# Side-chain swaps in a minibinder against a polyketide cyclase / dehydrase and lipid transport protein from Eubacteriales

Target sequence: MAYICTSTSIFRLRSKPQTVWDVVTDNTRTSWRSDLDKVICDDDNHWKEITSGGYCTNFTLLEKIPFKRYTFVLQNARMLGRWTGIFRPLSDGGTEATFVEEVEFGSLIFYLICRLSRYLKRMQHRYIADLKRALKEEDATPVLAP

Starting binder: EKEEVREILSGVMSDEQFESFLENSTKDEKADFLMDSARHGNPIANLSDEQVLKVYKAFMKYAKQ

Predicted complex (target, then binder):
């Protein structure tokens, strides 16, 4: 039996897809993220995120279709995660963004902590709030879950 | 309970850091501490599931109101 937690948010931004994409995918400019100290790019397809306290996460690119779809995995001994971002143009010039995160745990205990604390949804909301701030859209319509 | 958890975390934080974190962090911050360690492969990642459960139980017992 697999222990999988999933979180999905669908939301609208006034910024056009290219502008949103450039913020989300630029691993050399990550100061807009409130959860990070820095990012270390190993190569075009591999990078590390460093959080306060010195904890490091390894990331591997899976798919990067400009202005449309961005997918990567992260992993360590206890879990495997996949993040997917989908960006669609809106008729008013804005973007409909869909962010999906799936995390598989090898441990029932971590799975339960994740579920009970709403960890993935809280992290996803933090990321989206940071993104809106970076785009100067903090007063935009609240995120609507699917 | 508290003293057992202090010893479990002694390789990760000092007694003073432990007391400060226990007293000052929210329930969400305590859960994030455990969940972030699971993602990042730090020394806490080597704890057994039994040890993680003990830490979580203590964290939730001493969470700020």
């Amino acid at each position: 039996m697999a222990y999988i937690c999933t979180s999905t948010s669908i939301f609208r931004l006034r910024s056009k897809p290219q502008t949103v994409w450039d913020v989300v995918t630029d691993n050399t400019r990550t100061s807009w993220r409130s959860d990070l100290d820095k990012v270390i790019c190993d190569d075009d397809n591999h990078w590390k995120e460093i959080t306060s306290g010195g904890y490091c996460t390894n990331f591997t690119l899976l798919e990067k279709i400009p202005f449309k779809r961005y997918t990567f995995v992260l992993q360590n001994a206890r879990m495997l995660g996949r993040w997917t971002g989908i960006f669609r143009p809106l008729s008013d010039g804005g973007t409909e963004a869909t962010f999906v995160e799936e995390v598989e745990f090898g441990s029932l205990i971590f799975y339960l902590i994740c579920r009970l604390s709403r960890y993935l949804k809280r992290m996803q909301h933090r990321y989206i709030a940071d993104l809106k701030r970076a785009l100067k859209e903090e007063d935009a319509t609240p995120v609507l879950a699917p | 309970e508290k003293e057992e958890v202090r010893e479990i975390l002694s390789g990760v934080m000092s007694d003073e850091q432990f007391e400060s974190f226990l007293e000052n962090s929210t329930k969400d911050e305590k859960a994030d501490f455990l969940m972030d360690s699971a993602r990042h492969g730090n020394p806490i990642a080597n704890l057994s599931d039994e040890q993680v459960l003990k830490v979580y139980k203590a964290f939730m017992k001493y969470a700020k109101q």

All structures and binding effects described here were computed, and none was measured.

## Aspartate 28 to leucine and alanine 31 to asparagine

Binder Asp28 formed a salt bridge with the target's Arg122, while Ala31 grazed Ile113, Ser117 and Arg122. Together, the swaps lowered predicted binding. The mutant could not be placed reliably, so charge loss and crowding both remained possible causes.

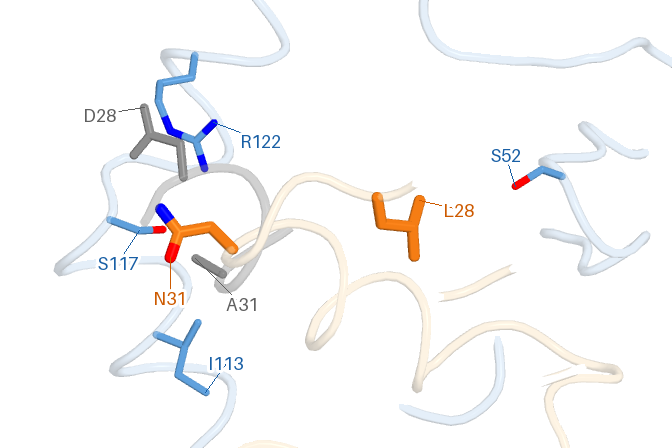
Aspartate 28 to leucine and alanine 31 to asparagine, with old side chains gray, new ones orange, and target Ile113, Ser117 and Arg122 blue. These views use one predicted model apiece and draw its polar contacts as dashes; only those that persist from model to model count as bonds in the text.

## Aspartate 28 to arginine and alanine 38 to aspartate

Besides Asp28, this mutant changed binder Ala38, which lay against target Arg78 and Phe110 and hydrogen-bonded through the backbone to Asn76. Introduced together, the swaps impaired modelled binding. Arg28 brought like charge beside target Arg122, Asp38 made only glancing contacts, and neighbouring hydrogen bonds disappeared. Either repulsion or a carboxylate at a snug site could have been responsible.

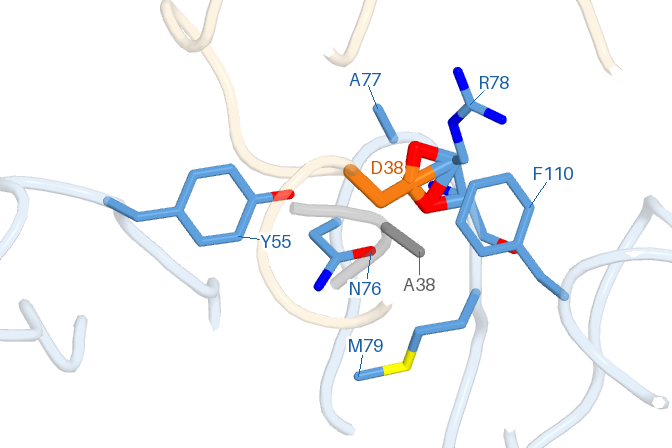
Alanine 38 to aspartate, with target Asn76, Arg78 and Phe110.

## Alanine 45 to tyrosine

Ala45, in a binder loop, made a backbone hydrogen bond with target Arg78. With tyrosine there, the binder was expected to bind about equally well. The bond, which needs no particular side chain, persisted, and the ring found no steady partner.

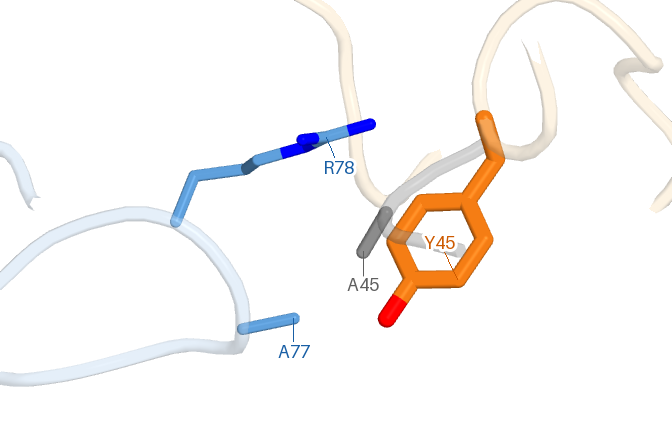
Alanine 45 to tyrosine, with target Ala77 and Arg78.

## Leucine 47 to isoleucine

Binder Leu47 also made a backbone hydrogen bond with target Arg78. Predicted binding stayed put after this swap. Ile47 merely brushed Arg78, suggesting that the bond had contributed little.

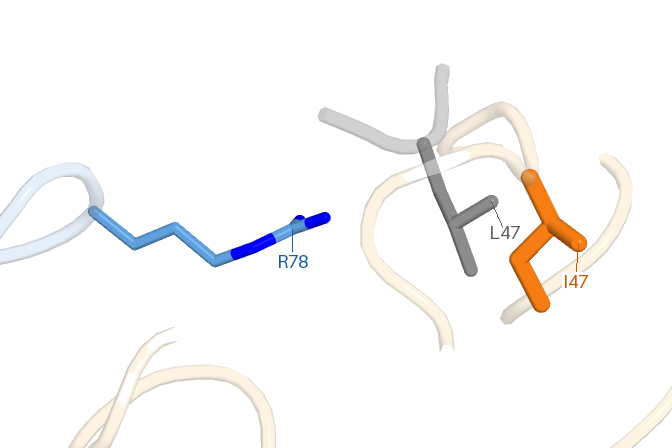
Leucine 47 to isoleucine, with target Arg78.

## Valine 12 to tyrosine and aspartate 36 to glycine

Binder Val12 had no lasting target contact, whereas Asp36 hydrogen-bonded to the target's Tyr119. The pair had no clear effect on computed binding. Neither new residue engaged the target, so that bond appeared dispensable.

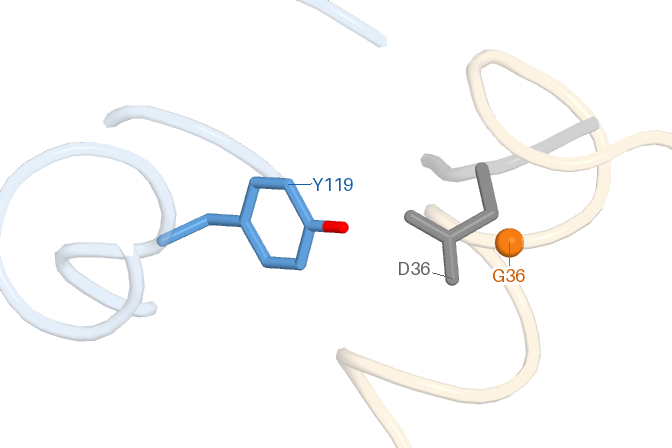
Aspartate 36 to glycine, with target Tyr119.

## Alanine 31 to methionine

Binder Ala31 lightly touched target Ile113, Ser117 and Arg122. Given methionine instead, the binder was predicted to bind worse than the incumbent. Met31 pressed against Ser117, probably supplying bulk where the target's helix left little room.

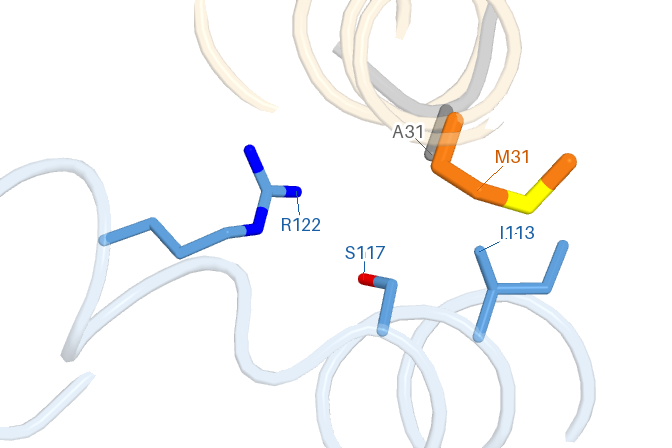
Alanine 31 to methionine, with target Ile113, Ser117 and Arg122.

## Arginine 39 to tyrosine

Binder Arg39 rested on target Met79 and made a backbone hydrogen bond with Asn76. Predicted binding went up, and this mutant became the incumbent. Tyr39 kept those contacts, packed against target Leu74, Glu101 and Tyr119, and added hydrogen bonds to Glu101 and, through the backbone, Thr57. Binder His40 lost its own bond to Thr57. A ring with a polar tip apparently suited this largely hydrophobic pocket containing a carboxylate.

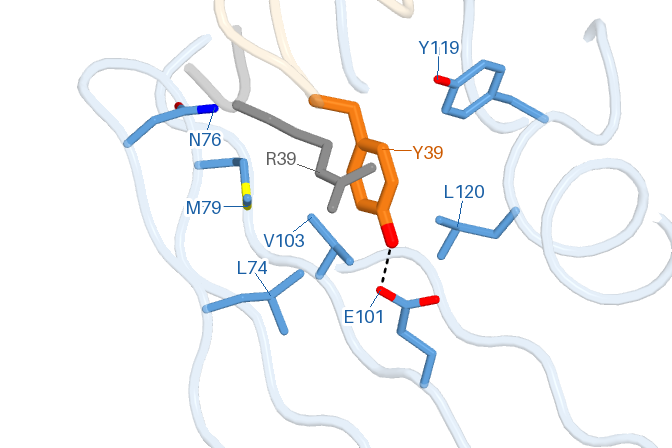
Arginine 39 to tyrosine, with target Leu74, Asn76, Met79, Glu101 and Tyr119.

## Alanine 45 to tyrosine and leucine 53 to alanine

Binder Ala45 had its backbone bond to target Arg78, and Leu53 lay against target Ile109. Introduced together, the swaps improved modelled binding, and both were carried forward. Tyr45 kept the bond and now packed against target Tyr55 and Arg78, Ala53 still reached Ile109, and binder Leu34 settled onto target Ile113. Tyr45 had been neutral before Tyr39 was present and Ala53 was never tried alone, so neither could be credited separately.

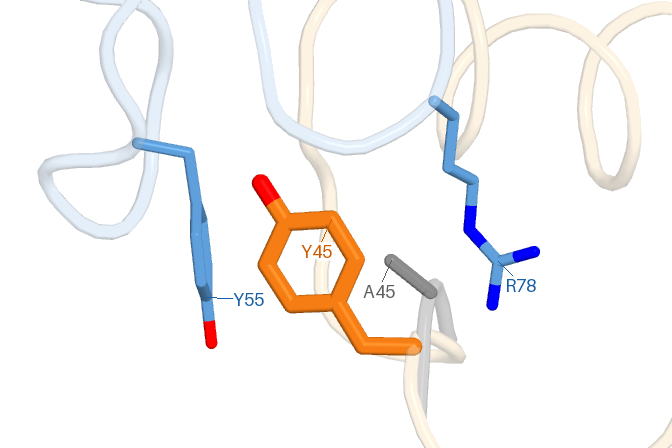
Alanine 45 to tyrosine, with target Tyr55 and Arg78.

## Proline 43 to glutamate and alanine 53 to proline

Binder Pro43 sat against target Tyr55, and Ala53 against Ile109. With both swapped, the binder was expected to bind worse. Glu43 only skimmed target Ala77. Pro53 still met Ile109, but binder Asp49 lost its hold on target Ser107 and Ile109, as did Leu34 on Ile113. Proline may have distorted the binder's last helix, though the lost Tyr55 contact could also have mattered.

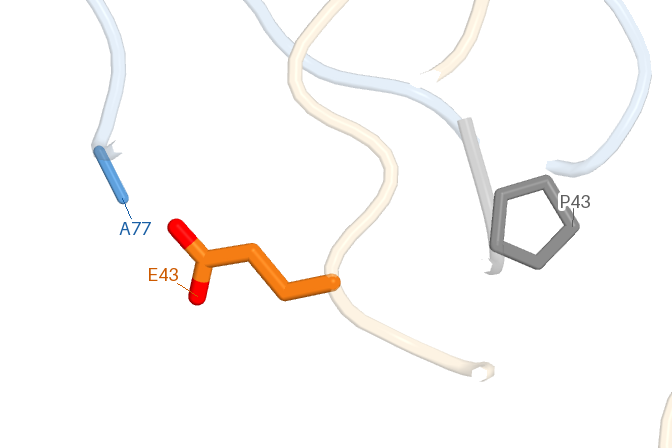
Proline 43 to glutamate, with target Ala77 and the earlier binder laid onto the new pose.

## Asparagine 42 to glycine

In the incumbent, Asn42 hydrogen-bonded to target Thr51. Computed binding held roughly steady without its side chain. Gly42 only grazed target Tyr55, so the lost bond was probably of little value.

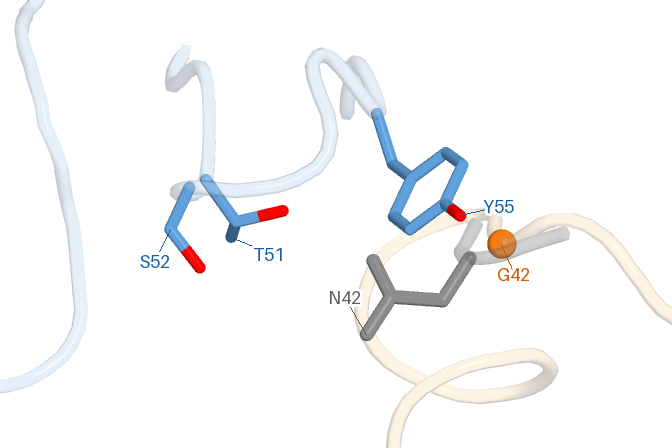
Asparagine 42 to glycine, with target Thr51, Ser52 and Tyr55.

## Alanine 31 to valine

Binder Ala31 still made only faint contact with target Ile113, Ser117 and Arg122. Introducing valine impaired predicted binding. Like methionine, it pushed against Ser117, and binder Leu34 came away from target Ile113. Even modest extra bulk seemed unwelcome, and valine's branched side chain is also less suited to a helix.

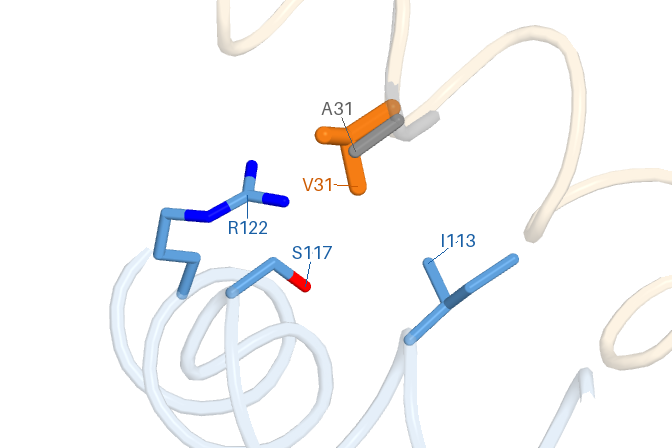
Alanine 31 to valine, with target Ile113, Ser117 and Arg122.

## Aspartate 32 to glutamate

Binder Asp32 packed against target Tyr119 and formed a salt bridge with Arg122. Lengthened to glutamate, it was expected to give weaker binding. Both interactions survived, so the contacts did not explain the decline.

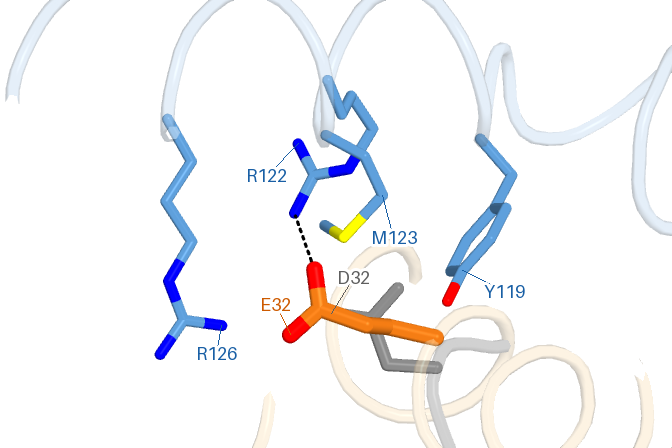
Aspartate 32 to glutamate, with target Tyr119, Arg122, Met123 and Arg126.

## Aspartate 32 to glutamine

This swap replaced the same binder aspartate, the partner of target Tyr119 and Arg122. Predicted binding fell sharply. Gln32 stayed against Tyr119 but could form no salt bridge. Since the similarly sized glutamate had cost less, charge appeared to matter most here, with the shorter acid preferred.

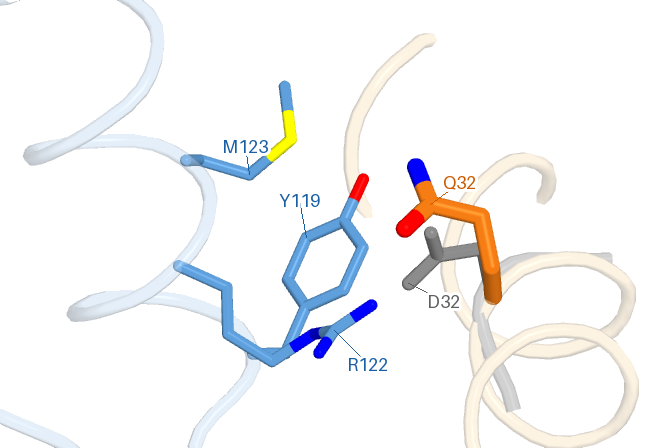
Aspartate 32 to glutamine, with target Tyr119, Arg122 and Met123.

## Histidine 40 to phenylalanine

Binder His40 rested on target Thr51. Introducing phenylalanine improved modelled binding and gave a new incumbent. Phe40 packed against target Asp35 as well as Thr51, and binder Ser37 gained a hydrogen bond to target Arg78, although Leu34 left Ile113. With histidine's bond to Thr57 already gone, a larger nonpolar ring probably covered this surface better.

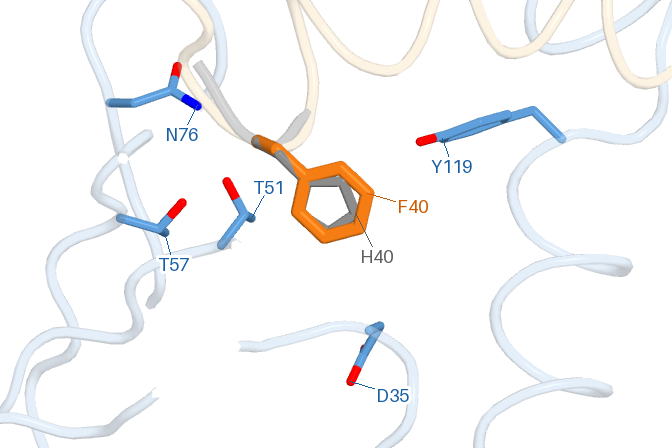
Histidine 40 to phenylalanine, with target Asp35, Thr51 and Thr57.

## Tyrosine 39 to arginine and valine 52 to isoleucine

Binder Tyr39 contacted target Leu74, Tyr119 and Leu120 and hydrogen-bonded to Asn76 and Glu101, while Val52 lay against Ile109 and Phe110. With both swaps, the binder was predicted to bind worse. Arg39 formed a salt bridge with target Asp35 but approached the like-charged Arg33 and gave up the ring's packing, and binder Ser37 lost its bond to target Arg78. Ile52 kept valine's partners, so the reversion was the likelier cause, consistent with tyrosine's earlier gain.

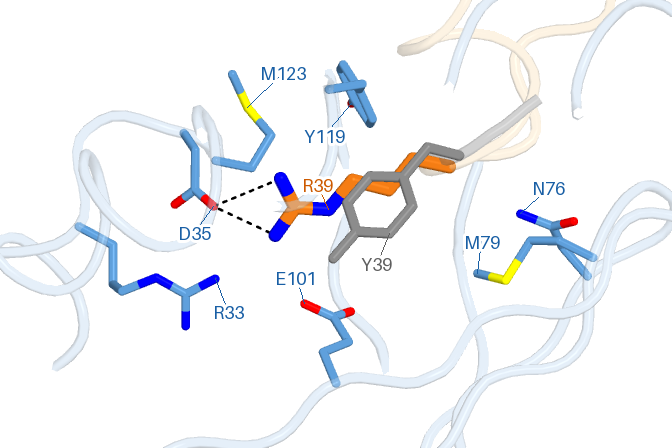
Tyrosine 39 to arginine, with target Arg33, Asp35, Asn76, Glu101 and Tyr119.

## Leucine 34 to glutamate and leucine 47 to proline

Binder Leu34 brushed target Phe110 and Ile113, and Leu47 no longer had a steady target contact. Computed binding dropped steeply, and no trustworthy pose emerged. A charge beside hydrophobic residues or a proline constraining the loop might have disturbed the interface or the binder's own fold.

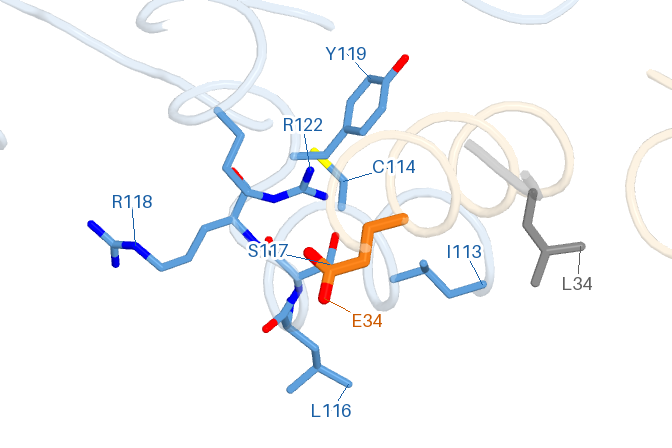
Leucine 34 to glutamate, laid onto the earlier design's pose, with target Ile113, Cys114 and Ser117.

## Isoleucine 44 to threonine

Binder Ile44 made no persistent contact with the target. Introducing threonine left predicted binding about the same. Thr44 barely reached target Tyr55, as befitted a peripheral position.

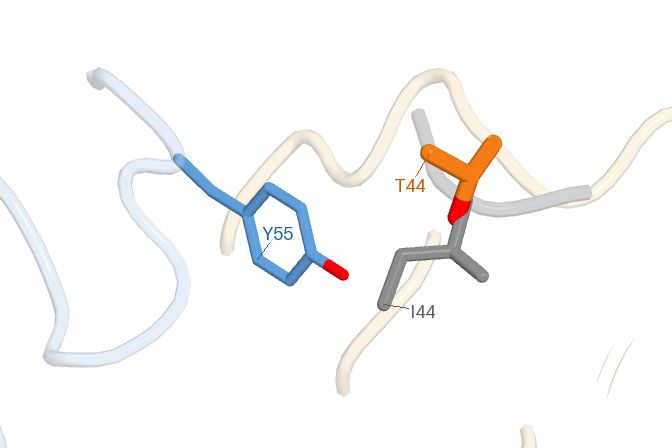
Isoleucine 44 to threonine, with target Tyr55.

## The resulting design

The best design carried arginine 39 to tyrosine, histidine 40 to phenylalanine, alanine 45 to tyrosine and leucine 53 to alanine. It was predicted to bind far better than the starting binder, with a confidently modelled interface, although Tyr45 made no steady target contact in it.

Final binder: EKEEVREILSGVMSDEQFESFLENSTKDEKADFLMDSAYFGNPIYNLSDEQVAKVYKAFMKYAKQ

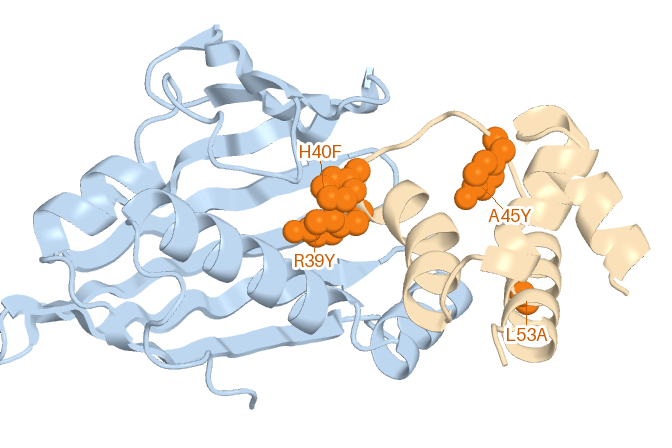
The final complex, with the target pale blue, the binder pale orange and side chains differing from the start as orange spheres.

## What the target wants from a binder

The predictions favored an interface centred on the binder's third helix. They preferred tyrosine at 39, packing among target Leu74, Tyr119 and Leu120 and bonding to Glu101, and phenylalanine at 40, against target Asp35 and Thr51. Target Arg122 called for negative charge, best supplied at 32 by aspartate. Asp28 shared that partner, though it was only ever changed alongside another residue.

Binder Met35, Val52 and Tyr56, with the small Ala38 and Ala53, covered a hydrophobic patch spanning target Phe105, Ile109, Phe110 and Ile113. Their individual contributions were not isolated. Binder positions 36, 42 and 44 appeared more forgiving, as did isoleucine at 47.

The predictions argued against enlarging binder Ala31, lengthening or neutralizing Asp32, and restoring arginine at 39. Less certainly, because these swaps came in pairs, they also disfavored leucine or arginine at 28, acids at 34, 38 or 43, and proline at 47 or 53.